# Fitting a nanobody to signal peptidase I

The target is signal peptidase I from Katanobacteria, possibly just one domain of it, and the binder is a nanobody. Structures and binding effects alike are computed, not measured, and may be mistaken.

Target sequence: MSQIETGNLNKKTLENPETRGWVLGNFIDLSLPFHSKDVEIKWGRHKKGETKDSAYVDVPTKALAILIYGKLSIKFPEQDQDIVLEKEGDYIYNEGRLHHILNVFEDSLLITIRWPSLKA

Starting nanobody: QVQLQESGGGLVQAGGSLRLSCAASGNIISTSDNGWYRQAPGKEREFVASIESSGETFYADSVKGRFTISRDNAKNTVYLQMNSLKPEDTAVYYCAVDSDSYWSTGPYYSYWGQGTQVTVSS

In silico complex, binder last:
């Protein structure tokens, strides 16, 4: 295994669509450099007009979502919050896996980092 | 709790067509990522096709141009139209659904159906 790996995450995720944007974490083969139990990372490309409703799950993980470009909102109905991310570096931090609704206003890149990386 | 029911499998001659259906018990198809996987005897389950909540579709190289994934949000159902079937397509086909966005447990689908057999005779 090389000590240095380079590449392009747009290409990697498009060529491996079954990963659904997840590029690093405990779901990666133990022998590969992107394996980790400590953290998992999603390279989240979202198209304008996308909406997704994601259910609550009781897990002890922490999450940081960072907008790189685009515009989207994440609504947390049970917390009565509707957060708009619209500038490079806008973020949401939360603990657990909260019920939330994603709405994408412009093609966007959202990087999600969670820790630890739990195996399903 | 979501339950998935596949139907439409069966025996077909090479070159033939089948349409698989996956009905979900919840009204979640339009706001979820949906996928089809297959598993032949003695082999690992492999990706076939997916349709994301955005409507964007993806296919394994082995099925591109022959298979089409679609959905009917009003019927809460996902379809796999399989044309130009080959003996190599023989497998149990599973439908999968995940309603999570960036908070899921990695790339895993949350719900899986029990599978439907597709057998392609030469």
């Amino acid at each position: 295994m090389s000590q240095i790996e380079t590449g392009n995450l747009n290409k990697k995720t498009l060529e491996n669509p079954e990963t659904r944007g997840w590029v690093l974490g405990n779901f990666i083969d133990l022998s590969l450099p992107f394996h980790s139990k400590d953290v998992e990372i999603k390279w989240g490309r979202h198209k304008k007009g996308e909406t997704k409703d994601s259910a609550y799950v009781d897990v002890p993980t922490k999450a940081l979502a960072i907008l790189i470009y685009g515009k989207l909102s994440i609504k947390f109905p049970e917390q009565d919050q509707d957060i708009v991310l619209e500038k490079e570096g806008d973020y949401i931090y939360n603990e657990g896996r909260l019920h939330h609704i994603l709405n994408v206003f412009e093609d966007s890149l959202l990087i999600t980092i969670r820790w630890p990386s739990l195996k399903a | 709790q979501v339950q998935l029911q596949e139907s439409g499998g069966g025996l077909v001659q090479a070159g033939g067509s089948l349409r698989l259906s996956c009905a979900a018990s919840g009204n979640i198809i339009s706001t979820s990522d949906n996928g089809w996987y297959r598993q032949a005897p003695g082999k690992e389950r492999e990706f076939v096709a997916s349709i994301e909540s955005s409507g964007e579709t993806f296919y394994a190289d082995s099925v591109k141009g022959r298979f089409t994934i679609s959905r009917d949000n009003a019927k809460n159902t996902v379809y796999l139209q399989m044309n130009s079937l080959k003996p190599e397509d023989t497998a149990v086909y599973y439908c999968a659904v995940d309603s999570d966005s960036y908070w899921s447990t990695g790339p895993y689908y949350s719900y899986w159906g029990q599978g439907t057999q597709v057998t392609v005779s030469s």

Numbering runs sequentially along each chain, without an antibody numbering scheme. The site on the target includes a helical patch around P17, loop residues R20, W22 and F27, a largely polar stretch from R45 to V57, and R97, R114 and the C-terminal tail. Each variant is made from the incumbent, the best design so far, and compared with it. Edits always refer to the nanobody.

## CDR1 and the CDR3 loop

The CDR1 edits T31->N and D33->E together give a poorer predicted binder. In the starting design, T31 forms a backbone-to-backbone hydrogen bond with target D53, and D33 makes salt bridges to target R20 and K52. The variant cannot be placed reliably. Glutamate keeps the charge but reaches farther, which may spoil the geometry, though either edit could be responsible.

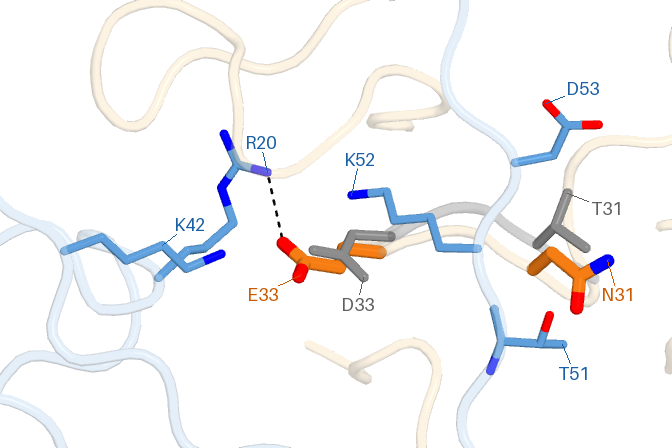
T31->N and D33->E near target R20, K52 and D53, with old side chains gray, new ones orange and target residues blue. Dashes in these pictures mark polar contacts in a single prediction; a bond that most other predictions lack is treated as absent in the text.

With S99->N, W103->D and T105->S in CDR3, predicted affinity is higher. S99 only grazed the target, whereas N99 hydrogen-bonds to the backbone of target D53 and S54. W103 had no consistent partner, but D103 bonds through its backbone to target R114, and S105 turns a faint contact with target R97 into a hydrogen bond. Small polar residues plausibly suit this polar surface, although the credit cannot be divided. All three edits enter the incumbent.

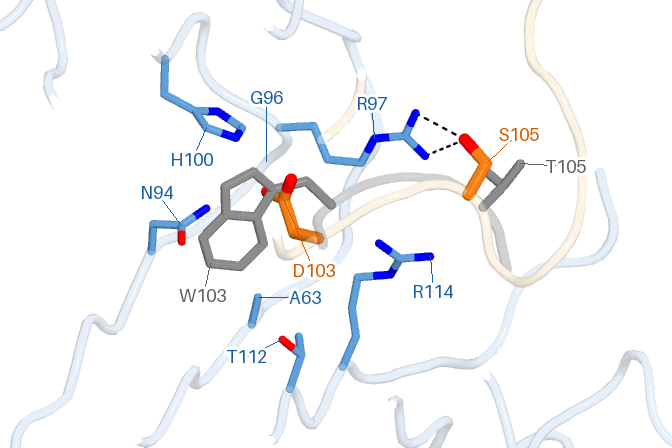
W103->D and T105->S near target R97, H100 and R114.

Combining S101->W with Y108->E is expected to hurt. S101 hydrogen-bonded to target K42, S54 and H100, while the tryptophan lies against target R97 and H100, and neighboring N99 loses its hold on target D53. E108 keeps the backbone bond to target R20 but gives up the tyrosine's contacts with target F27 and A120. Either loop rearrangement or the lost ring could explain the decline.

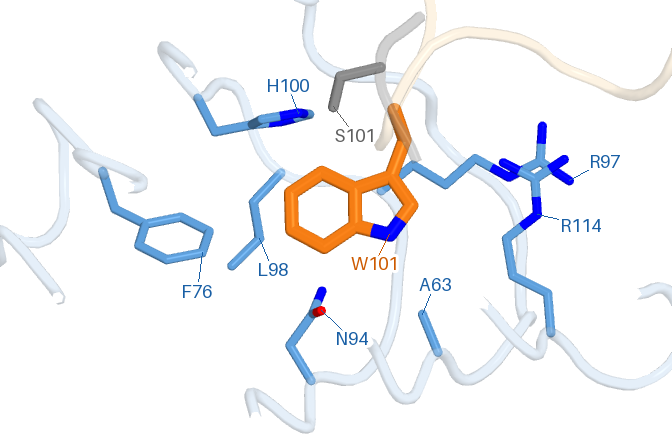
S101->W near target R97, H100 and R114, with the old binder laid onto the new pose.

## The surface facing target P17

The CDR2 edit F58->G yields a better predicted binder. The phenylalanine rested on target P17, which glycine hardly reaches, and the nanobody shifts. Binder E52 now meets target R20, binder S53 settles against target E50, and N99 trades its earlier bonds for a backbone pairing with target A55. Removing the ring seems to allow a better fit elsewhere. G58 is carried forward.

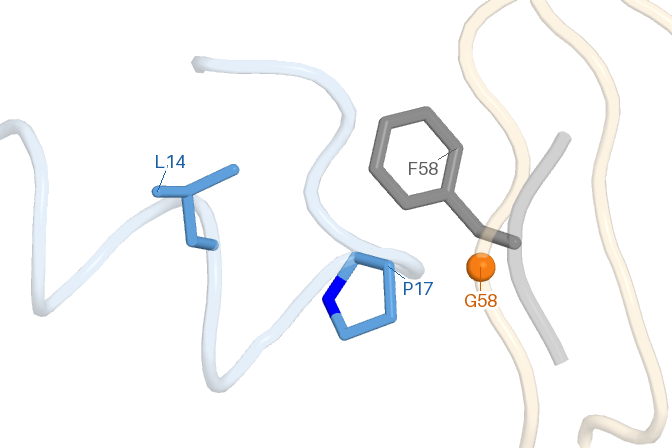
F58->G beside target L14 and P17.

A variant bearing S50->W and Y109->F is far less likely to bind, by the model. Binder S50 lay just within reach of target P17, and Y109 leaned on target R20; after the edits, no dependable pose emerges. Tryptophan may crowd the target's helix, and phenylalanine lacks the tyrosine hydroxyl, but these effects are not separated.

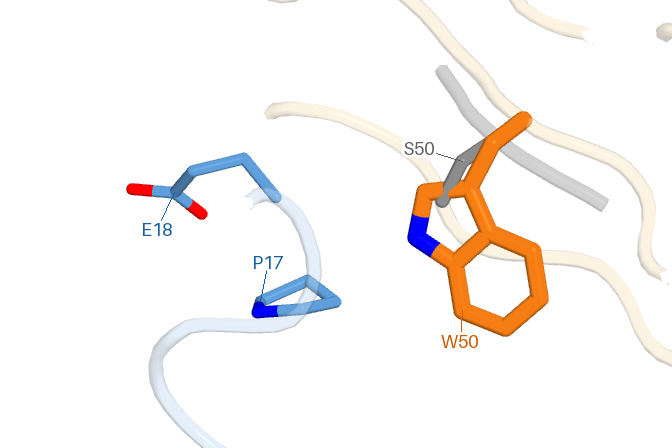
S50->W near target P17 and E18.

## Along the target stretch from T51 to V57

S101->G leaves predicted affinity about the same. In the shifted pose, the serine only brushes target V57 and R97, and glycine is similarly remote from target A55 and V57. This side chain apparently now contributes little. The incumbent keeps S101.

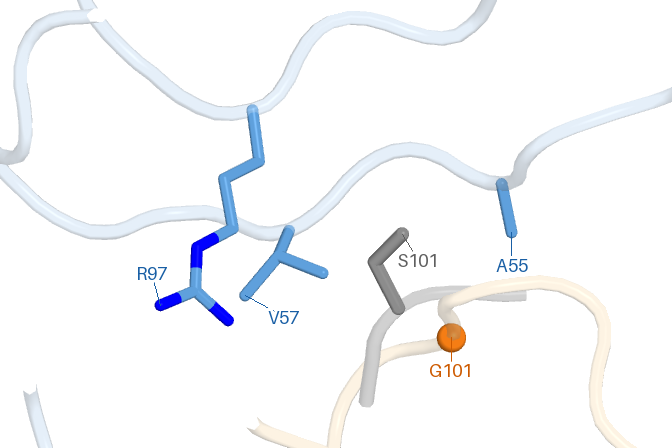
S101->G near target A55, V57 and R97.

D33->S is predicted to impair binding. Serine still touches target R20 and hydrogen-bonds to target K52, but both salt bridges disappear, as do the backbone pairings of binder T31 and N99. New backbone bonds from CDR3 do not make up the difference. This single edit suggests that the two basic target residues favor a negative charge here.

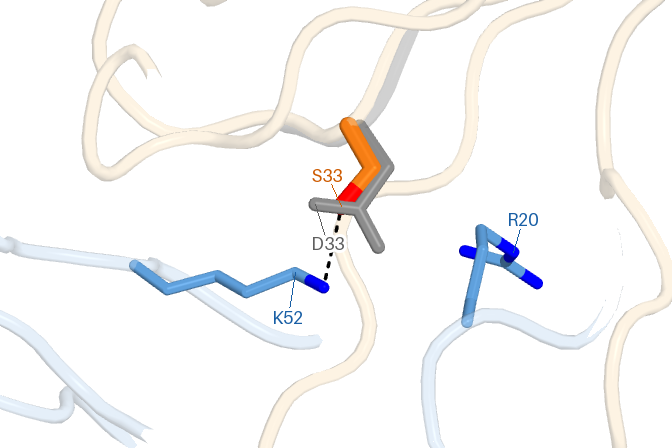
D33->S beside target R20 and K52.

For T31->Q, the model expects no real change in binding. Glutamine, like threonine, lies along target T51, K52 and D53 and preserves the backbone pairing with D53. The main chain probably matters more here than the exact side chain. T31 stays.

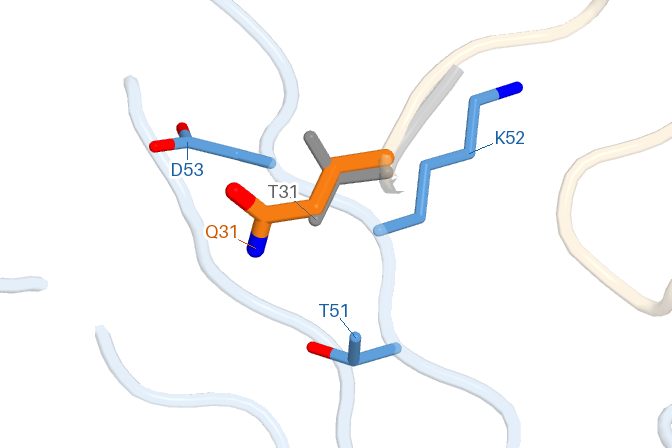
T31->Q along target T51, K52 and D53.

## CDR3 around target R20

Predicted affinity is much lower with Y59->K, P107->F and Y109->Q. Binder Y59 was marginal to the interface, but P107 nestled against target T19, W22 and F27 while its backbone bonded to target R20, the residue that Y109 also contacts. The model finds no convincing arrangement for the variant. Replacing a compact, rigid proline could disrupt this fit, although the other edits may share the blame.

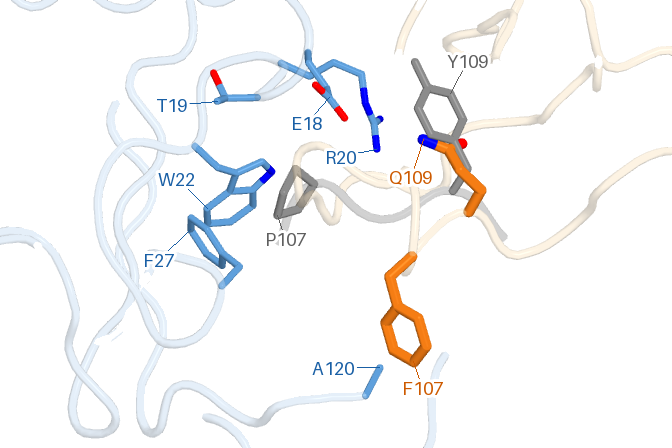
P107->F and Y109->Q near target T19, R20, W22 and F27, with the variant laid onto the earlier design's pose.

The pair D100->T and Y109->S makes a poorer predicted binder. Threonine contacts target A55 and V57, where aspartate merely skimmed A55, and binder Y102 gains contact with target R97 and R114. S109, however, loses touch with the target. An aromatic ring lying against R20 may be worth more than these gains.

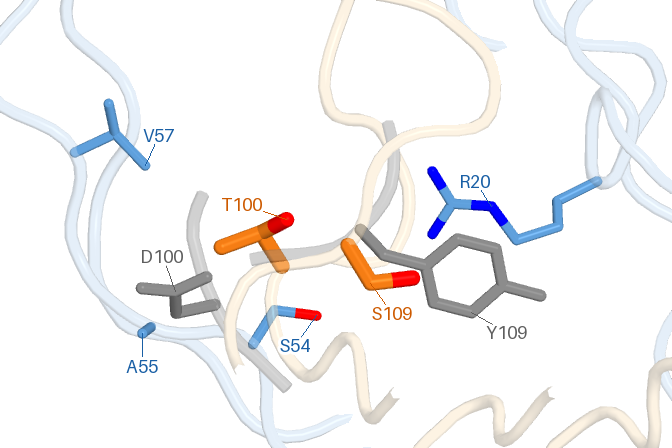
D100->T and Y109->S near target R20, A55 and V57.

## CDR2 and its CDR3 partners

Binder edit S54->R is expected to hurt. The serine fitted against target K47 and E50. Arginine hydrogen-bonds to the backbone of target R45 but brings its positive charge close to that residue's own, and the salt bridge from binder E56 to R45 is lost. Charge repulsion is a likely cause, despite the acidic target E50 nearby.

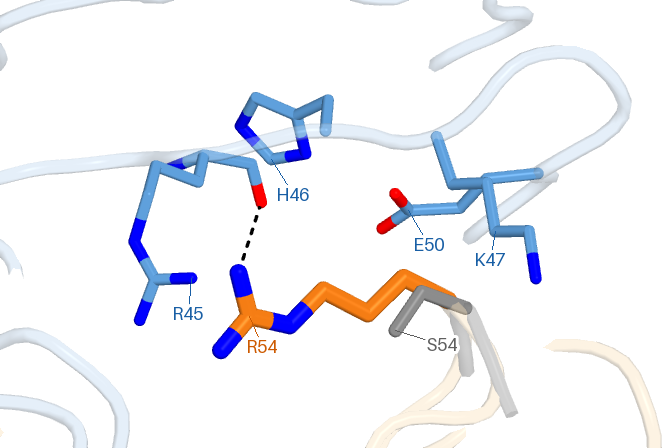
S54->R among target R45, K47 and E50.

Together, E52->A, S101->A and Y109->S are predicted to impair binding severely. Binder E52 and Y109 both lay against target R20. The nanobody now adopts a different pose, with A52 away from R20, A101 lacking a regular partner, and S109 hydrogen-bonding to R20. Trimming both side chains around that arginine may remove support for the earlier orientation.

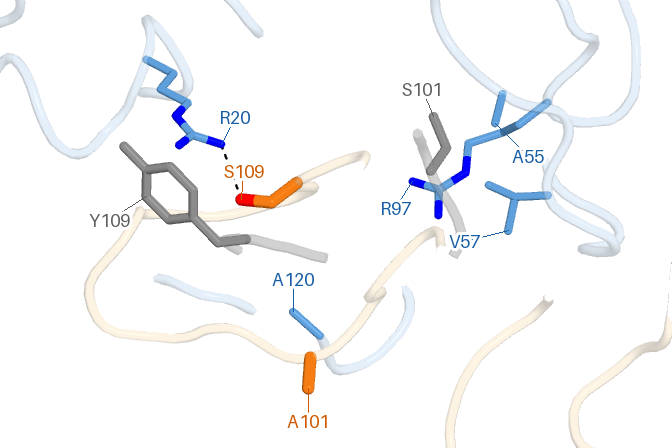
S101->A and Y109->S near target R20, V57 and R97.

G58->V with D100->E produces a much poorer predicted binder. Valine restores contact with target P17, and glutamate reaches target R97 to form a salt bridge where aspartate had little contact. Yet the pose moves, binder D33 and E52 no longer lie against target R20, and T31 loses its pairing with target D53. The local gains appear to come at the expense of more important contacts.

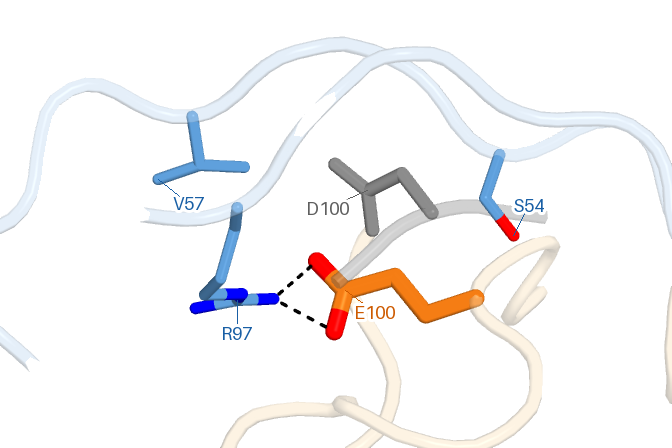
D100->E near target S54, V57 and R97, with the old binder laid onto the new pose.

With G58->I alone, the nanobody is far less likely to bind, by the model. Glycine sat at the edge of target P17, and the isoleucine variant has no reliable placement. The incumbent's pose seems to leave little room here. Since the original phenylalanine still allowed a complex, size is probably not the whole explanation, and the branching near the backbone shared by valine and isoleucine may matter too.

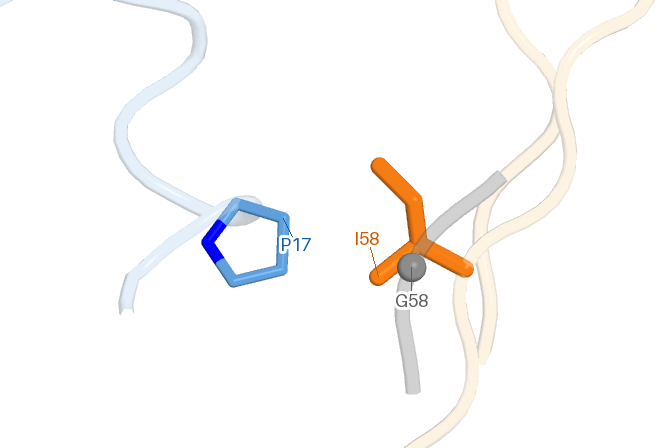
G58->I beside target P17.

## The loops near target A55 and F27

The combination of S54->T, S101->D and Y108->H lowers predicted affinity sharply. In the incumbent, binder S54 meets target K47 and E50, S101 is peripheral, and Y108 contacts target R20 and F27. The variant yields no trustworthy complex, so contacts cannot show which edit is at fault.

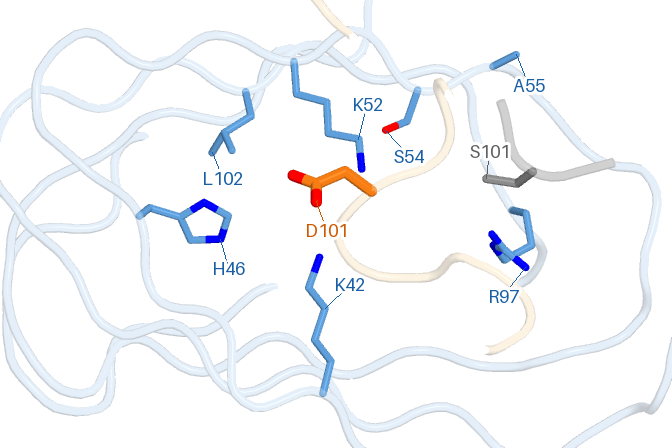
S101->D near target K42, K52, A55 and R97, with the variant laid onto the earlier design's pose.

D100->G with Y108->H is predicted to improve binding. Glycine, like the aspartate before it, makes only slight contact, now with target A55, V57 and R97. Histidine keeps the backbone bond to target R20 and rests against target A120 instead of F27. These modest changes do not clearly explain the gain, though glycine may let the loop relax. H108 is evidently acceptable in this setting, so it is unlikely to account alone for the preceding result. Both edits join the incumbent.

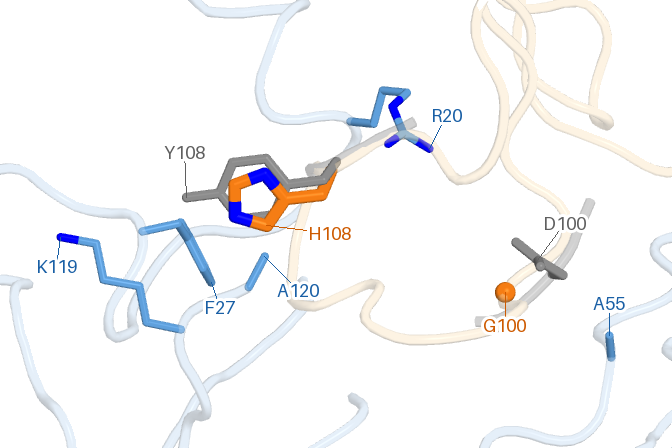
D100->G and Y108->H near target R20, F27, A55 and A120.

## The whole interface

The best design carries F58->G, S99->N, D100->G, W103->D, T105->S and Y108->H. It is a far better predicted binder than the starting nanobody, and its interface is modelled with confidence.

Final nanobody: QVQLQESGGGLVQAGGSLRLSCAASGNIISTSDNGWYRQAPGKEREFVASIESSGETGYADSVKGRFTISRDNAKNTVYLQMNSLKPEDTAVYYCAVDNGSYDSSGPHYSYWGQGTQVTVSS

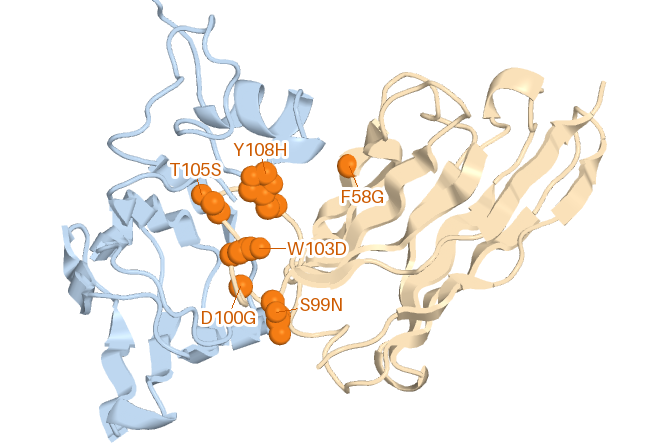
The final complex, with the target pale blue, the binder pale orange and side chains that differ from the start shown as orange spheres.

The predictions favor a binder that surrounds target R20. Binder D33 and D98 supply salt bridges, E52 and Y109 lie against it, and the backbone of P107 and H108 hydrogen-bonds to it. The case for a negative charge at position 33, which also serves target K52, is the most direct. Tyrosine at 109 and proline at 107, the latter fitting target T19, W22 and F27, look worth keeping, though neither was edited alone.

Backbone bonds secure the rest, joining binder T31 to target D53, N99 to target A55 and G106 to target W22. In CDR2, the predictions favor glycine at 58 and a small polar residue at 54, with acidic E56 paired to target R45. In CDR3, they favor small or polar residues at 99, 100, 103 and 105, on the evidence of combined edits, while 101 accepts serine or glycine. They disfavor branched side chains at 58, positive charge near target R45, and new contacts gained by loosening the hold on target R20.